The target was a bacterial protein containing a glycosyl transferase family 1 domain. The site in question was largely hydrophobic: a leucine-rich helical stretch, a nearby strand and adjoining loops, with several arginines among them. The binder was a 66-residue minibinder with three helices.

Target sequence: MSAQRQPLASDAARGGRVDVDFSLAIHNRTGKYFIGRDLLDTADLPVGNVHYWRVAAARPPTGLLGRVIGRLQLLHVQGQALGGPLRLLPRRRSPRPLLHLDPFTVPTTVLRPIDAVLCHDVGPLSHPELFDAHVCRLYRPIYDEIARIGPHLIFVSEASRRAFAQLYPDATPTSTRVIYPAIRSGLAGTPAAPVPGVESPFLLTVGSLGDRKNQLRCIAAFARSGLAARGVDYVLCGAREPGFEAVIAAAEATPGVICLPYVSDAELSWLYAHAAGFVLVSLLEGFGMPVAEAIDRGLVPLVSRDSVLHEVAGGGALLADPEDVDEIASAMTALATMTQEQRSQRYVSLRQASQRFELVKIRDDWRAAFAEIVQAAATA

Starting binder sequence: DDEKFLREFDRFIDFLAREAARGDDDEDDDEEIRDGLLDFARRAGRYIDEEAREVLLKLLYEVLYF

In silico complex, binder last:
């Protein structure tokens, strides 16, 4: 199929393409990375250059090259956002509309109303107590600039859009839109491998071990529930974050609680397939991909009330106030003792809600967003 | 001298872009990247103040120890 069968988004539409800053791929290959990969893999999307800081490349730089680019980028960001010696480095002026896949790349560029920013959350501003002071100091001026310039804003959830609007009620962005992250089916076809020492029935939490994920209260709630005496374990798996040592100590002191700091994809697949229910009662999340993944694997989740996790799960989830140990304990008991009929009834709603995260739909949402960005740039 | 620094910076960005275009590679790429960074620090370091030079030296340290 030749390009001559379809007009290229080209010179006639003032380029008709959108450059993408995918620098986050150098720094982190977790959930945010997959949003960018899914977007860039979308057929017929009018992507111009993909940038990693100042460097256009076909693939994310890796190894020493990636470390050099990434480190210089972070120093440049700090210089522009906070002041300092590298503020002398020139900010990039993009010849086309530029989509930032994370706000941290904004300070090294000249942000314009024709550009676009994917906003994952505003946590450092809305919940500063959950972040290091340096992170809060860095992100405040970044979001202030985004609100002041008013580019196209793309949010990963309605919760994130509302949080931004509350913080910046006078902002007048060029447009706003919610595009959910797509559910990753990457564990489909991954062989499941049993986890030594884990037996059904158990409740499952997947997520980094630390303060933001509220595991200390969840462990205390599990103890309060009496579920261990009824033969139900509580399994937590995830990488370490600040606060992890207290979580591990609490797990070791609490009968029936099993902490797994690292599991293979095969072991994770097995955990999802054999859990009796899923628990994520976090204080703050950007989207909560583990909840969407748990639902995709047939689990009913218990999630934080009035949270993005509630938005992700929809009406079929069990809810608890993340600061109320007794409420969490009661909800854990309800989750663990639910009949199969009750699970099936809840799962109808959960599955319906999860259709919002199907990859085909998300790619169509990105096509619509790119069309809007291109059109707005052509009339600016 | 800001203008001379910016010329060395642009030259270094061009170098990084060429390395990225080559893609995957072998141990020789790492040596060229180290040499390019050291060359940039040496050439550009003459045109920047002590505080900025300390940042470049910290970067060199981080890169050379890995």
């Amino acid at each position: 199929m030749s390009a001559q069968r379809q007009p290229l988004a080209s010179d006639a539409a003032r380029g008709g393409r959108v450059d993408v800053d995918f620098s986050l791929a150098i720094h982190n290959r977790t959930g945010k990375y997959f949003i960018g990969r899914d977007l860039l893999d979308t057929a017929d999307l009018p992507v111009g250059n993909v940038h990693y800081w100042r460097v256009a490349a076909a693939r994310p730089p890796t190894g020493l090259l990636g470390r050099v680019i990434g480190r210089l980028q972070l120093l440049h960001v700090q210089g522009q956002a906070l002041g300092g010696p590298l503020r002398l480095l020139p900010r990039r002026r993009s010849p086309r509309p530029l989509l930032h896949l994370d706000p941290f790349t904004v300070p090294t560029t000249v942000l314009r109303p024709i550009d676009a920013v994917l906003c994952h959350d505003v946590g450092p501003l809305s919940h500063p107590e959950l972040f290091d002071a340096h992170v809060c100091r860095l992100y405040r001026p970044i979001y202030d600039e985004i609100a002041r310039i008013g580019p196209h804003l793309i949010f990963v959830s309605e919760a994130s859009r509302r949080a931004f609007a509350q913080l910046y009620p006078d902002a007048t962005p060029t447009s706003t839109r919610v595009i959910y992250p797509a559910i990753r089916s990457g564990l489909a076809g991954t062989p499941a491998a049993p986890v030594p020492g884990v037996e059904s029935p158990f409740l499952l939490t997947v997520g980094s071990l630390g303060d933001r994920k509220n595991q200390l209260r969840c462990i205390a709630a599990f103890a309060r529930s009496g579920l261990a005496a009824r033969g139900v374990d509580y399994v937590l798996c995830g990488a370490r974050e600040p606060g992890f040592e207290a979580v591990i100590a609490a797990a070791e002191a609490t009968p029936g609680v099993i902490c797994l700091p690292y599991v293979s994809d095969a072991e994770l697949s097995w955990l999802y397939a054999h859990a009796a229910g899923f628990v994520l009662v976090s204080l703050l999340e950007g989207f909560g991909m583990p909840v969407a993944e748990a639902i995709d694997r047939g689990l009913v989740p218990l999630v934080s009330r009035d949270s993005v996790l509630h938005e992700v799960a929809g009406g079929g989830a069990l809810l608890a106030d993340p600061e109320d140990v007794d409420e969490i304990a009661s909800a854990m008991t309800a989750l663990a003792t639910m009949t199969q009929e009750q699970r099936s009834q809840r799962y109808v709603s959960l599955r319906q809600a999860s259709q919002r995260f199907e990859l085909v739909k998300i790619r169509d949402d990105w096509r619509a967003a790119f069309a809007e960005i291109v059109q707005a740039a052509a009339t600016a | 001298d800001d203008e001379k620094f910016l010329r060395e910076f642009d030259r270094f960005i061009d170098f990084l872009a060429r390395e990225a275009a080559r893609g995957d590679d072998d141990e020789d790429d790492d040596e060229e990247i180290r040499d390019g960074l050291l060359d940039f620090a040496r050439r550009a370091g003459r045109y920047i103040d002590e505080e900025a030079r300390e940042v470049l030296l910290k970067l060199l340290y981080e890169v050379l120890y890995f």

Nothing was measured in the lab: every structure and outcome came from computational prediction. Each mutant was built on and compared with the baseline, the best design up to that point.

## Mutant 1: position 51

The mutation p.Glu51Phe replaced a glutamate in the binder's third helix that rested against target Pro85. As for binding, the mutant was predicted to end up worse than the baseline, and it was set aside.

Phe51 found no stable partner, although binder Leu37 and Val63 picked up contacts with target Val68 and Arg67, respectively. An aromatic ring can stack on proline, but this one may have been too bulky or poorly aimed.

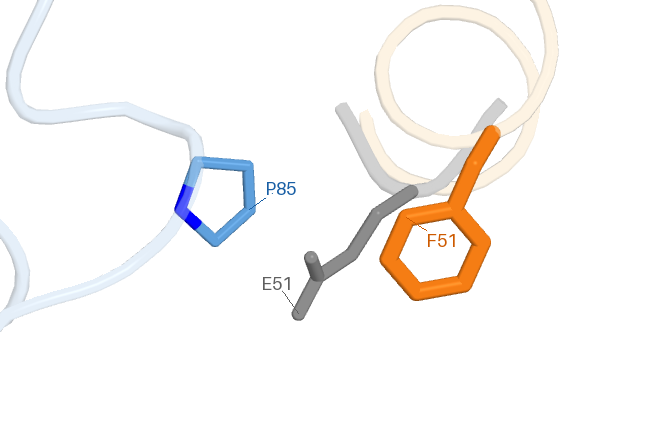
The p.Glu51Phe site near target Pro85, with the old side chain in gray, the new one in orange and target residues in blue. Throughout, dashed lines are the polar contacts of just the one model drawn; the text follows the consensus of the predictions, so the two can differ.

## Mutant 2: positions 9, 33 and 51

In p.Phe9His + p.Ile33Thr + p.Glu51Ala, each helix changed. Binder Phe9 had lain against target Trp53, Arg54, Leu89 and Pro90, Ile33 against target Leu64 and Leu65, and Glu51 against target Pro85. Benchmarked against the baseline, the mutant ranked far lower for predicted binding.

His9 retained only Trp53 and Leu89, Thr33 kept both leucines, and Ala51 hardly reached Pro85. Gains elsewhere, including a hydrogen bond from binder Asp30 to the backbone of target Leu64, did not compensate. Placing polar histidine in a greasy patch was a plausible cost, but the three mutations could not be separated here.

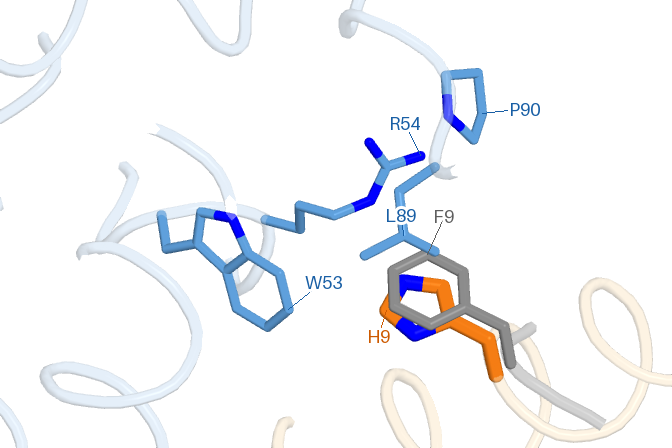
The p.Phe9His site with target Trp53, Arg54, Leu89 and Pro90.

## Mutant 3: position 34

With p.Arg34Ile, a branched hydrocarbon replaced a second-helix arginine that leaned on target Leu64. Judged against the baseline, it conferred essentially no change in predicted binding and was not kept.

Ile34 touched the same leucine, and binder Leu37 gained a contact with target Val68. Arginine's aliphatic stem may already have supplied what little packing this spot offered.

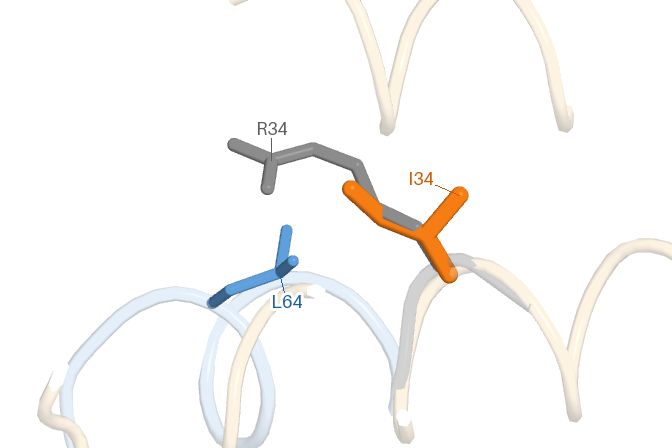
The p.Arg34Ile site beside target Leu64.

## Mutant 4: position 62

The mutation p.Glu62Arg reversed the charge of a third-helix residue that both lay against target Arg71 and formed a salt bridge with it. The binder was predicted to bind about as well as before, so the baseline stood.

Arg62 only grazed Arg71, and the bridge was gone. The ion pair apparently contributed little, perhaps because water competes well for charges at the rim of an interface.

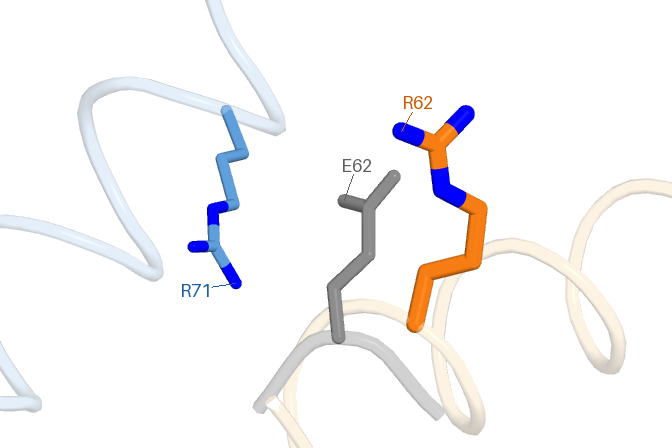
The p.Glu62Arg site beside target Arg71.

## Mutant 5: position 51

Here p.Glu51Ala was tested alone, trimming the binder side chain that met target Pro85. Benchmarked against the baseline, it ranked about equally for computed binding and was not adopted.

Ala51 had no lasting target contact, while binder Phe66 settled against target Arg67. Glutamate's contact with Pro85 thus seemed dispensable. Since phenylalanine had also lost that contact, its penalty more likely came from its bulk or hydrophobicity.

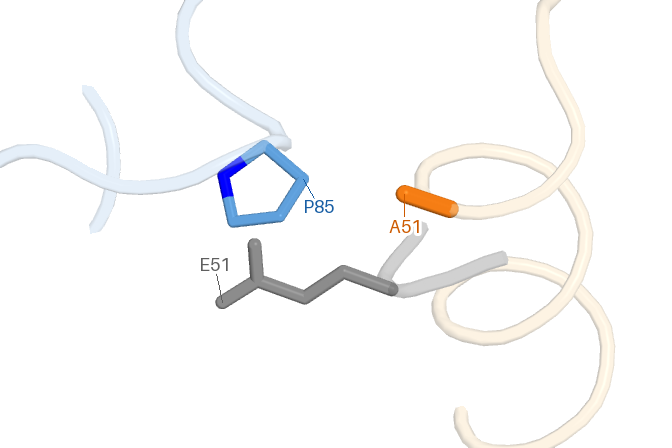
The p.Glu51Ala site near target Pro85.

## Mutant 6: positions 33, 49 and 66

The next mutant was p.Ile33Thr + p.Asp49Ser + p.Phe66Gly. Binder Ile33 had contacted target Leu64 and Leu65, the loop residue Asp49 had no regular partner, and the terminal Phe66 just brushed target Arg67. Together the mutations conferred no clear change in predicted binding, and none was retained.

Thr33 preserved both contacts, probably because threonine shares isoleucine's branched shape, while Ser49 and Gly66 made no persistent ones. Binder Arg34 let go of target Leu64, but binder Leu37, Val63 and Leu64 gained contacts along the target's helical stretch. With Thr33 tolerated here and Ala51 tolerated alone, suspicion for the second mutant's decline fell on His9.

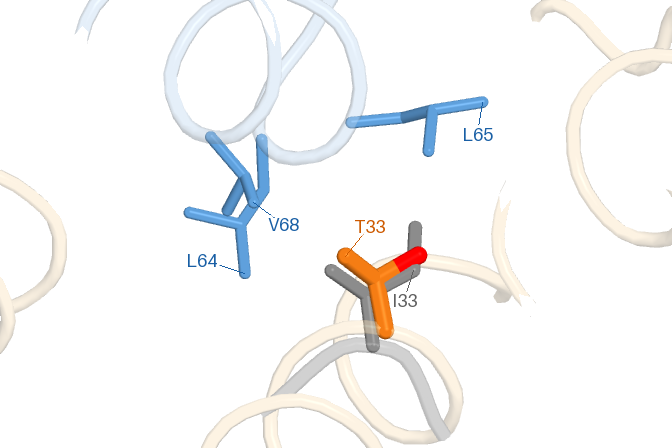
The p.Ile33Thr site with target Leu64, Leu65 and Val68.

## Mutant 7: position 30

In p.Asp30Trp, tryptophan replaced a small acidic residue of the second helix that sat against target Leu64. The binder ended up far worse in predicted binding.

The complex could not be modelled with confidence, so no new contacts could be read. There may have been no room for an indole ring, or the helix may have needed aspartate, which often stabilizes a helix's first turn.

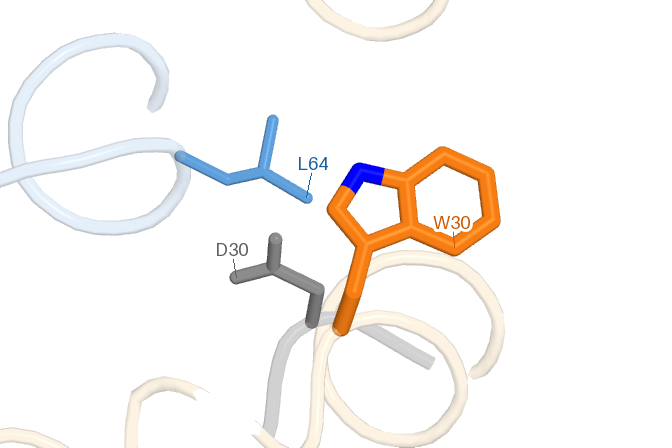
The p.Asp30Trp site beside target Leu64.

## Mutant 8: positions 16, 20 and 34

The combination p.Leu16Lys + p.Ala20Val + p.Arg34Lys altered the first two helices. Binder Leu16 had packed against target Val55, Ala20 had lightly touched target Val55, Ala57 and Leu65, and Arg34 had met target Leu64. Against the baseline, this mutant ranked far lower for expected binding.

No reliable binding arrangement emerged. Burying lysine's charge in place of leucine was one likely cost, and crowding by valine another. The conservative change at position 34 seemed less suspect, though none of the three was isolated.

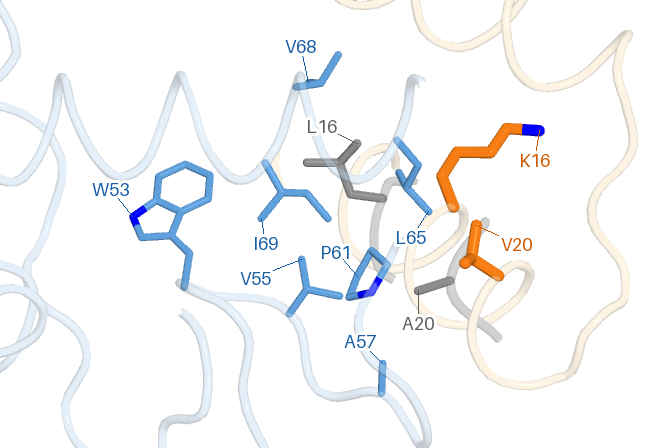
The p.Leu16Lys + p.Ala20Val sites, laid onto the earlier design's pose, with target Trp53, Val55, Ala57, Pro61, Leu65, Val68 and Ile69.

## Mutant 9: positions 2, 9 and 33

In p.Asp2Gln + p.Phe9His + p.Ile33Thr, binder Asp2 had no consistent target partner. As before, Phe9 had touched target Trp53, Arg54, Leu89 and Pro90, and Ile33 target Leu64 and Leu65. Judged against the baseline, the set conferred diminished predicted binding and was dropped.

Gln2 remained unengaged and Thr33 kept its leucines. His9 lost Pro90 but held the other partners and added a hydrogen bond to Arg54. Both histidine-bearing mutants had now fallen behind, suggesting, without proof, that nonpolar packing mattered more at position 9 than a hydrogen bond.

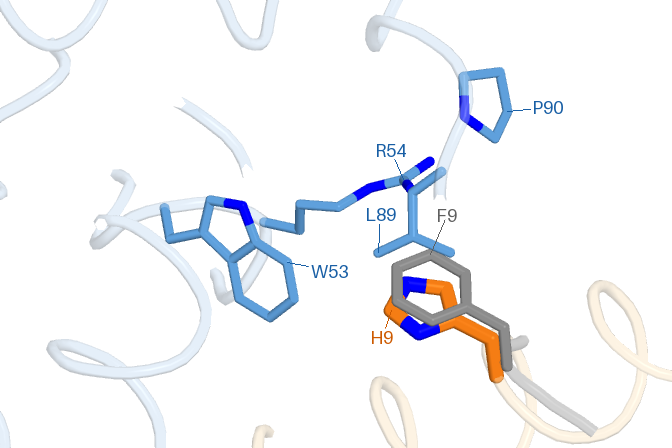
The p.Phe9His site among target Trp53, Arg54, Leu89 and Pro90.

## Mutant 10: position 34

The mutation p.Arg34Val shortened the binder side chain that leaned on target Leu64. Modelled binding ended up about the same, leaving the starting design as the baseline.

Val34 scarcely reached the leucine. As arginine, isoleucine and valine all fared alike, this position probably carried little of the interface.

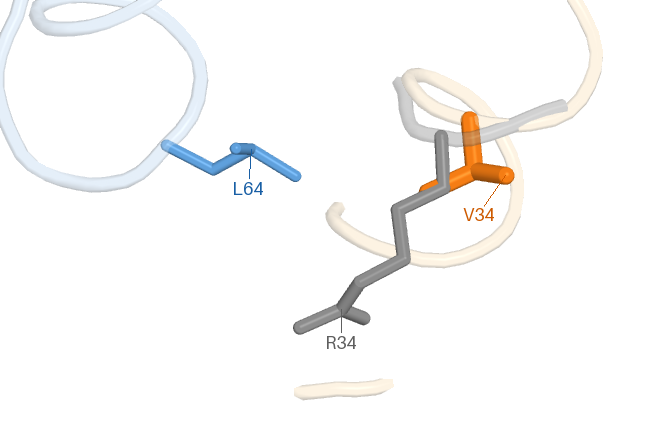
The p.Arg34Val site beside target Leu64.

## Mutant 11: position 59

With p.Leu59Phe, an aromatic ring replaced a third-helix leucine lying against target Arg71 and Leu72. Benchmarked against the baseline, the mutant ranked higher for predicted binding and became the new baseline.

Phe59 kept both partners and also reached target Leu75. The binder shifted on the target: its Phe12 gained Val68, its Leu6 moved from Pro90 to Leu89, and its Phe9 left Arg54 and Pro90 while gaining Leu72. The larger ring probably covered the hydrophobic helical face more fully, though the repositioning may also have contributed.

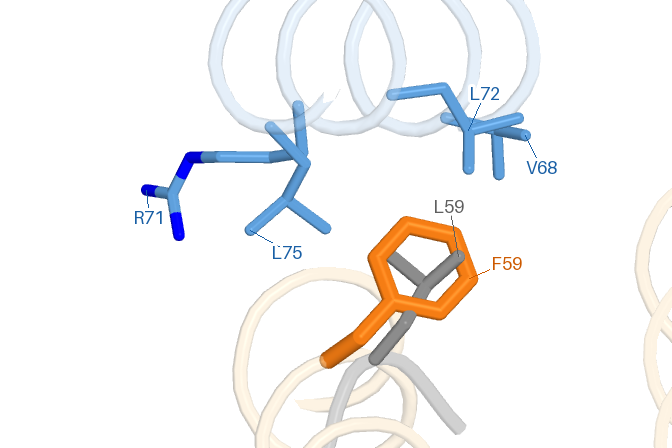
The p.Leu59Phe site with target Val68, Arg71, Leu72 and Leu75.

## Mutant 12: position 16

On the Phe59 baseline, p.Leu16Tyr replaced a first-helix leucine that now nestled against target Leu65 and Val68. It conferred greatly diminished predicted binding and was discarded.

The prediction gave no dependable placement for the binder. Tyrosine was perhaps too large, or its hydroxyl too polar, for this spot. Together with the lysine-bearing mutant, this suggested a snug, nonpolar site.

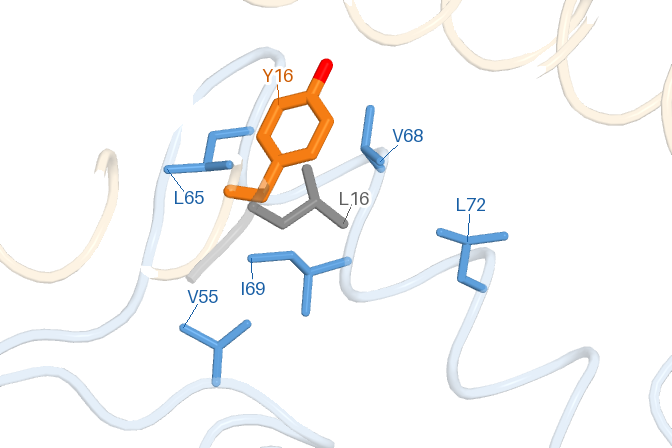
The p.Leu16Tyr site with target Val55, Leu65, Val68, Ile69 and Leu72.

## Mutant 13: positions 6, 9 and 66

The mutant p.Leu6Asn + p.Phe9Leu + p.Phe66Gly was also built on the Phe59 baseline. Binder Leu6 had touched target Leu89, Phe9 had met target Trp53, Leu72, Leu86 and Leu89, and Phe66 had skimmed target Arg67. The binder was predicted to end up binding better, and all three mutations were carried forward.

Asn6 stayed against Leu89 and hydrogen-bonded to its backbone, Leu9 sat among Leu72, Leu88 and Leu89, and Gly66 had no stable contact. Binder Phe5, Ile48 and Glu51 gained contacts with target Leu88, Leu86 and Pro85, respectively, while binder Asp30 lost a hydrogen bond to the backbone of target Leu64.

Loops often expose backbone groups that an asparagine amide can satisfy, and leucine, unlike histidine, kept position 9 nonpolar. Either could have helped, but no mutation could be credited individually.

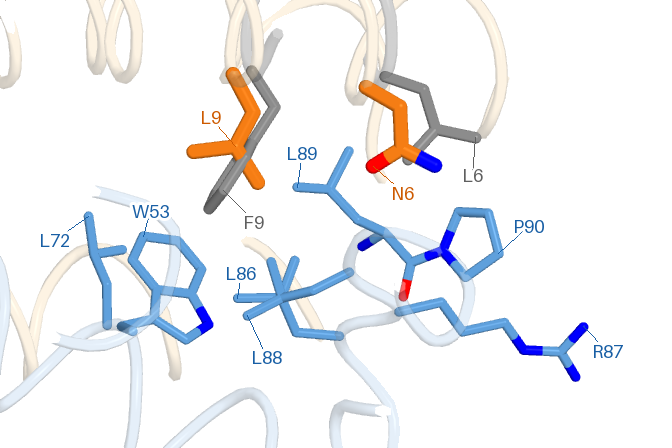
The p.Leu6Asn + p.Phe9Leu sites with target Trp53, Leu72, Leu86, Arg87, Leu88, Leu89 and Pro90.

## The resulting design

The best design overall was p.Leu6Asn + p.Phe9Leu + p.Leu59Phe + p.Phe66Gly. It ranked far above the start for predicted binding, with a confidently modelled interface.

Final binder sequence: DDEKFNRELDRFIDFLAREAARGDDDEDDDEEIRDGLLDFARRAGRYIDEEAREVLLKFLYEVLYG

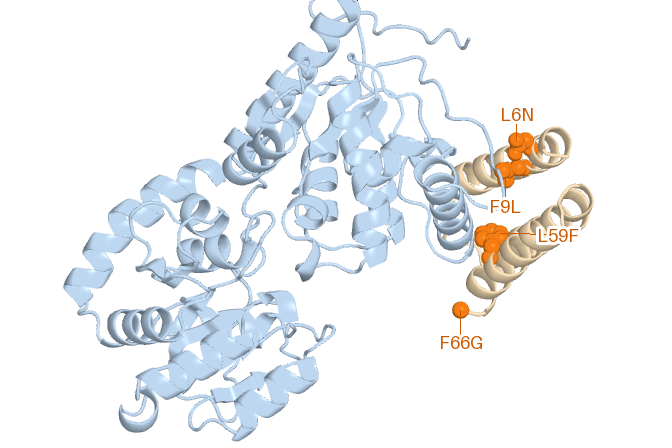
The whole final complex, with the target in pale blue, the binder in pale orange and the side chains that differ from the start as orange spheres.

## What this target wanted from a binder

The predictions favored well-fitted hydrophobic side chains against the target's helical stretch. The clearest cases were binder Phe59, spanning target Arg71, Leu72 and Leu75, and binder Leu16, against target Leu65 and Val68. Binder Phe12 and Val63 also covered this face but were never varied. At the target loop from Pro85 to Leu89, the favored design combined nonpolar Phe5, Leu9 and Val55 with a backbone hydrogen bond from Asn6.

Binder positions 34 and 62 tolerated quite different side chains, as did 33, 49 and 66 when changed together, and neither a greasier residue at 34 nor the salt bridge at 62 made an evident difference. The predictions disfavored tyrosine at 16, tryptophan at 30 and phenylalanine at 51, and less certainly histidine at 9 and the pairing of lysine at 16 with valine at 20. An added aromatic ring was favored only at position 59, where it reached more of the target's hydrophobic surface.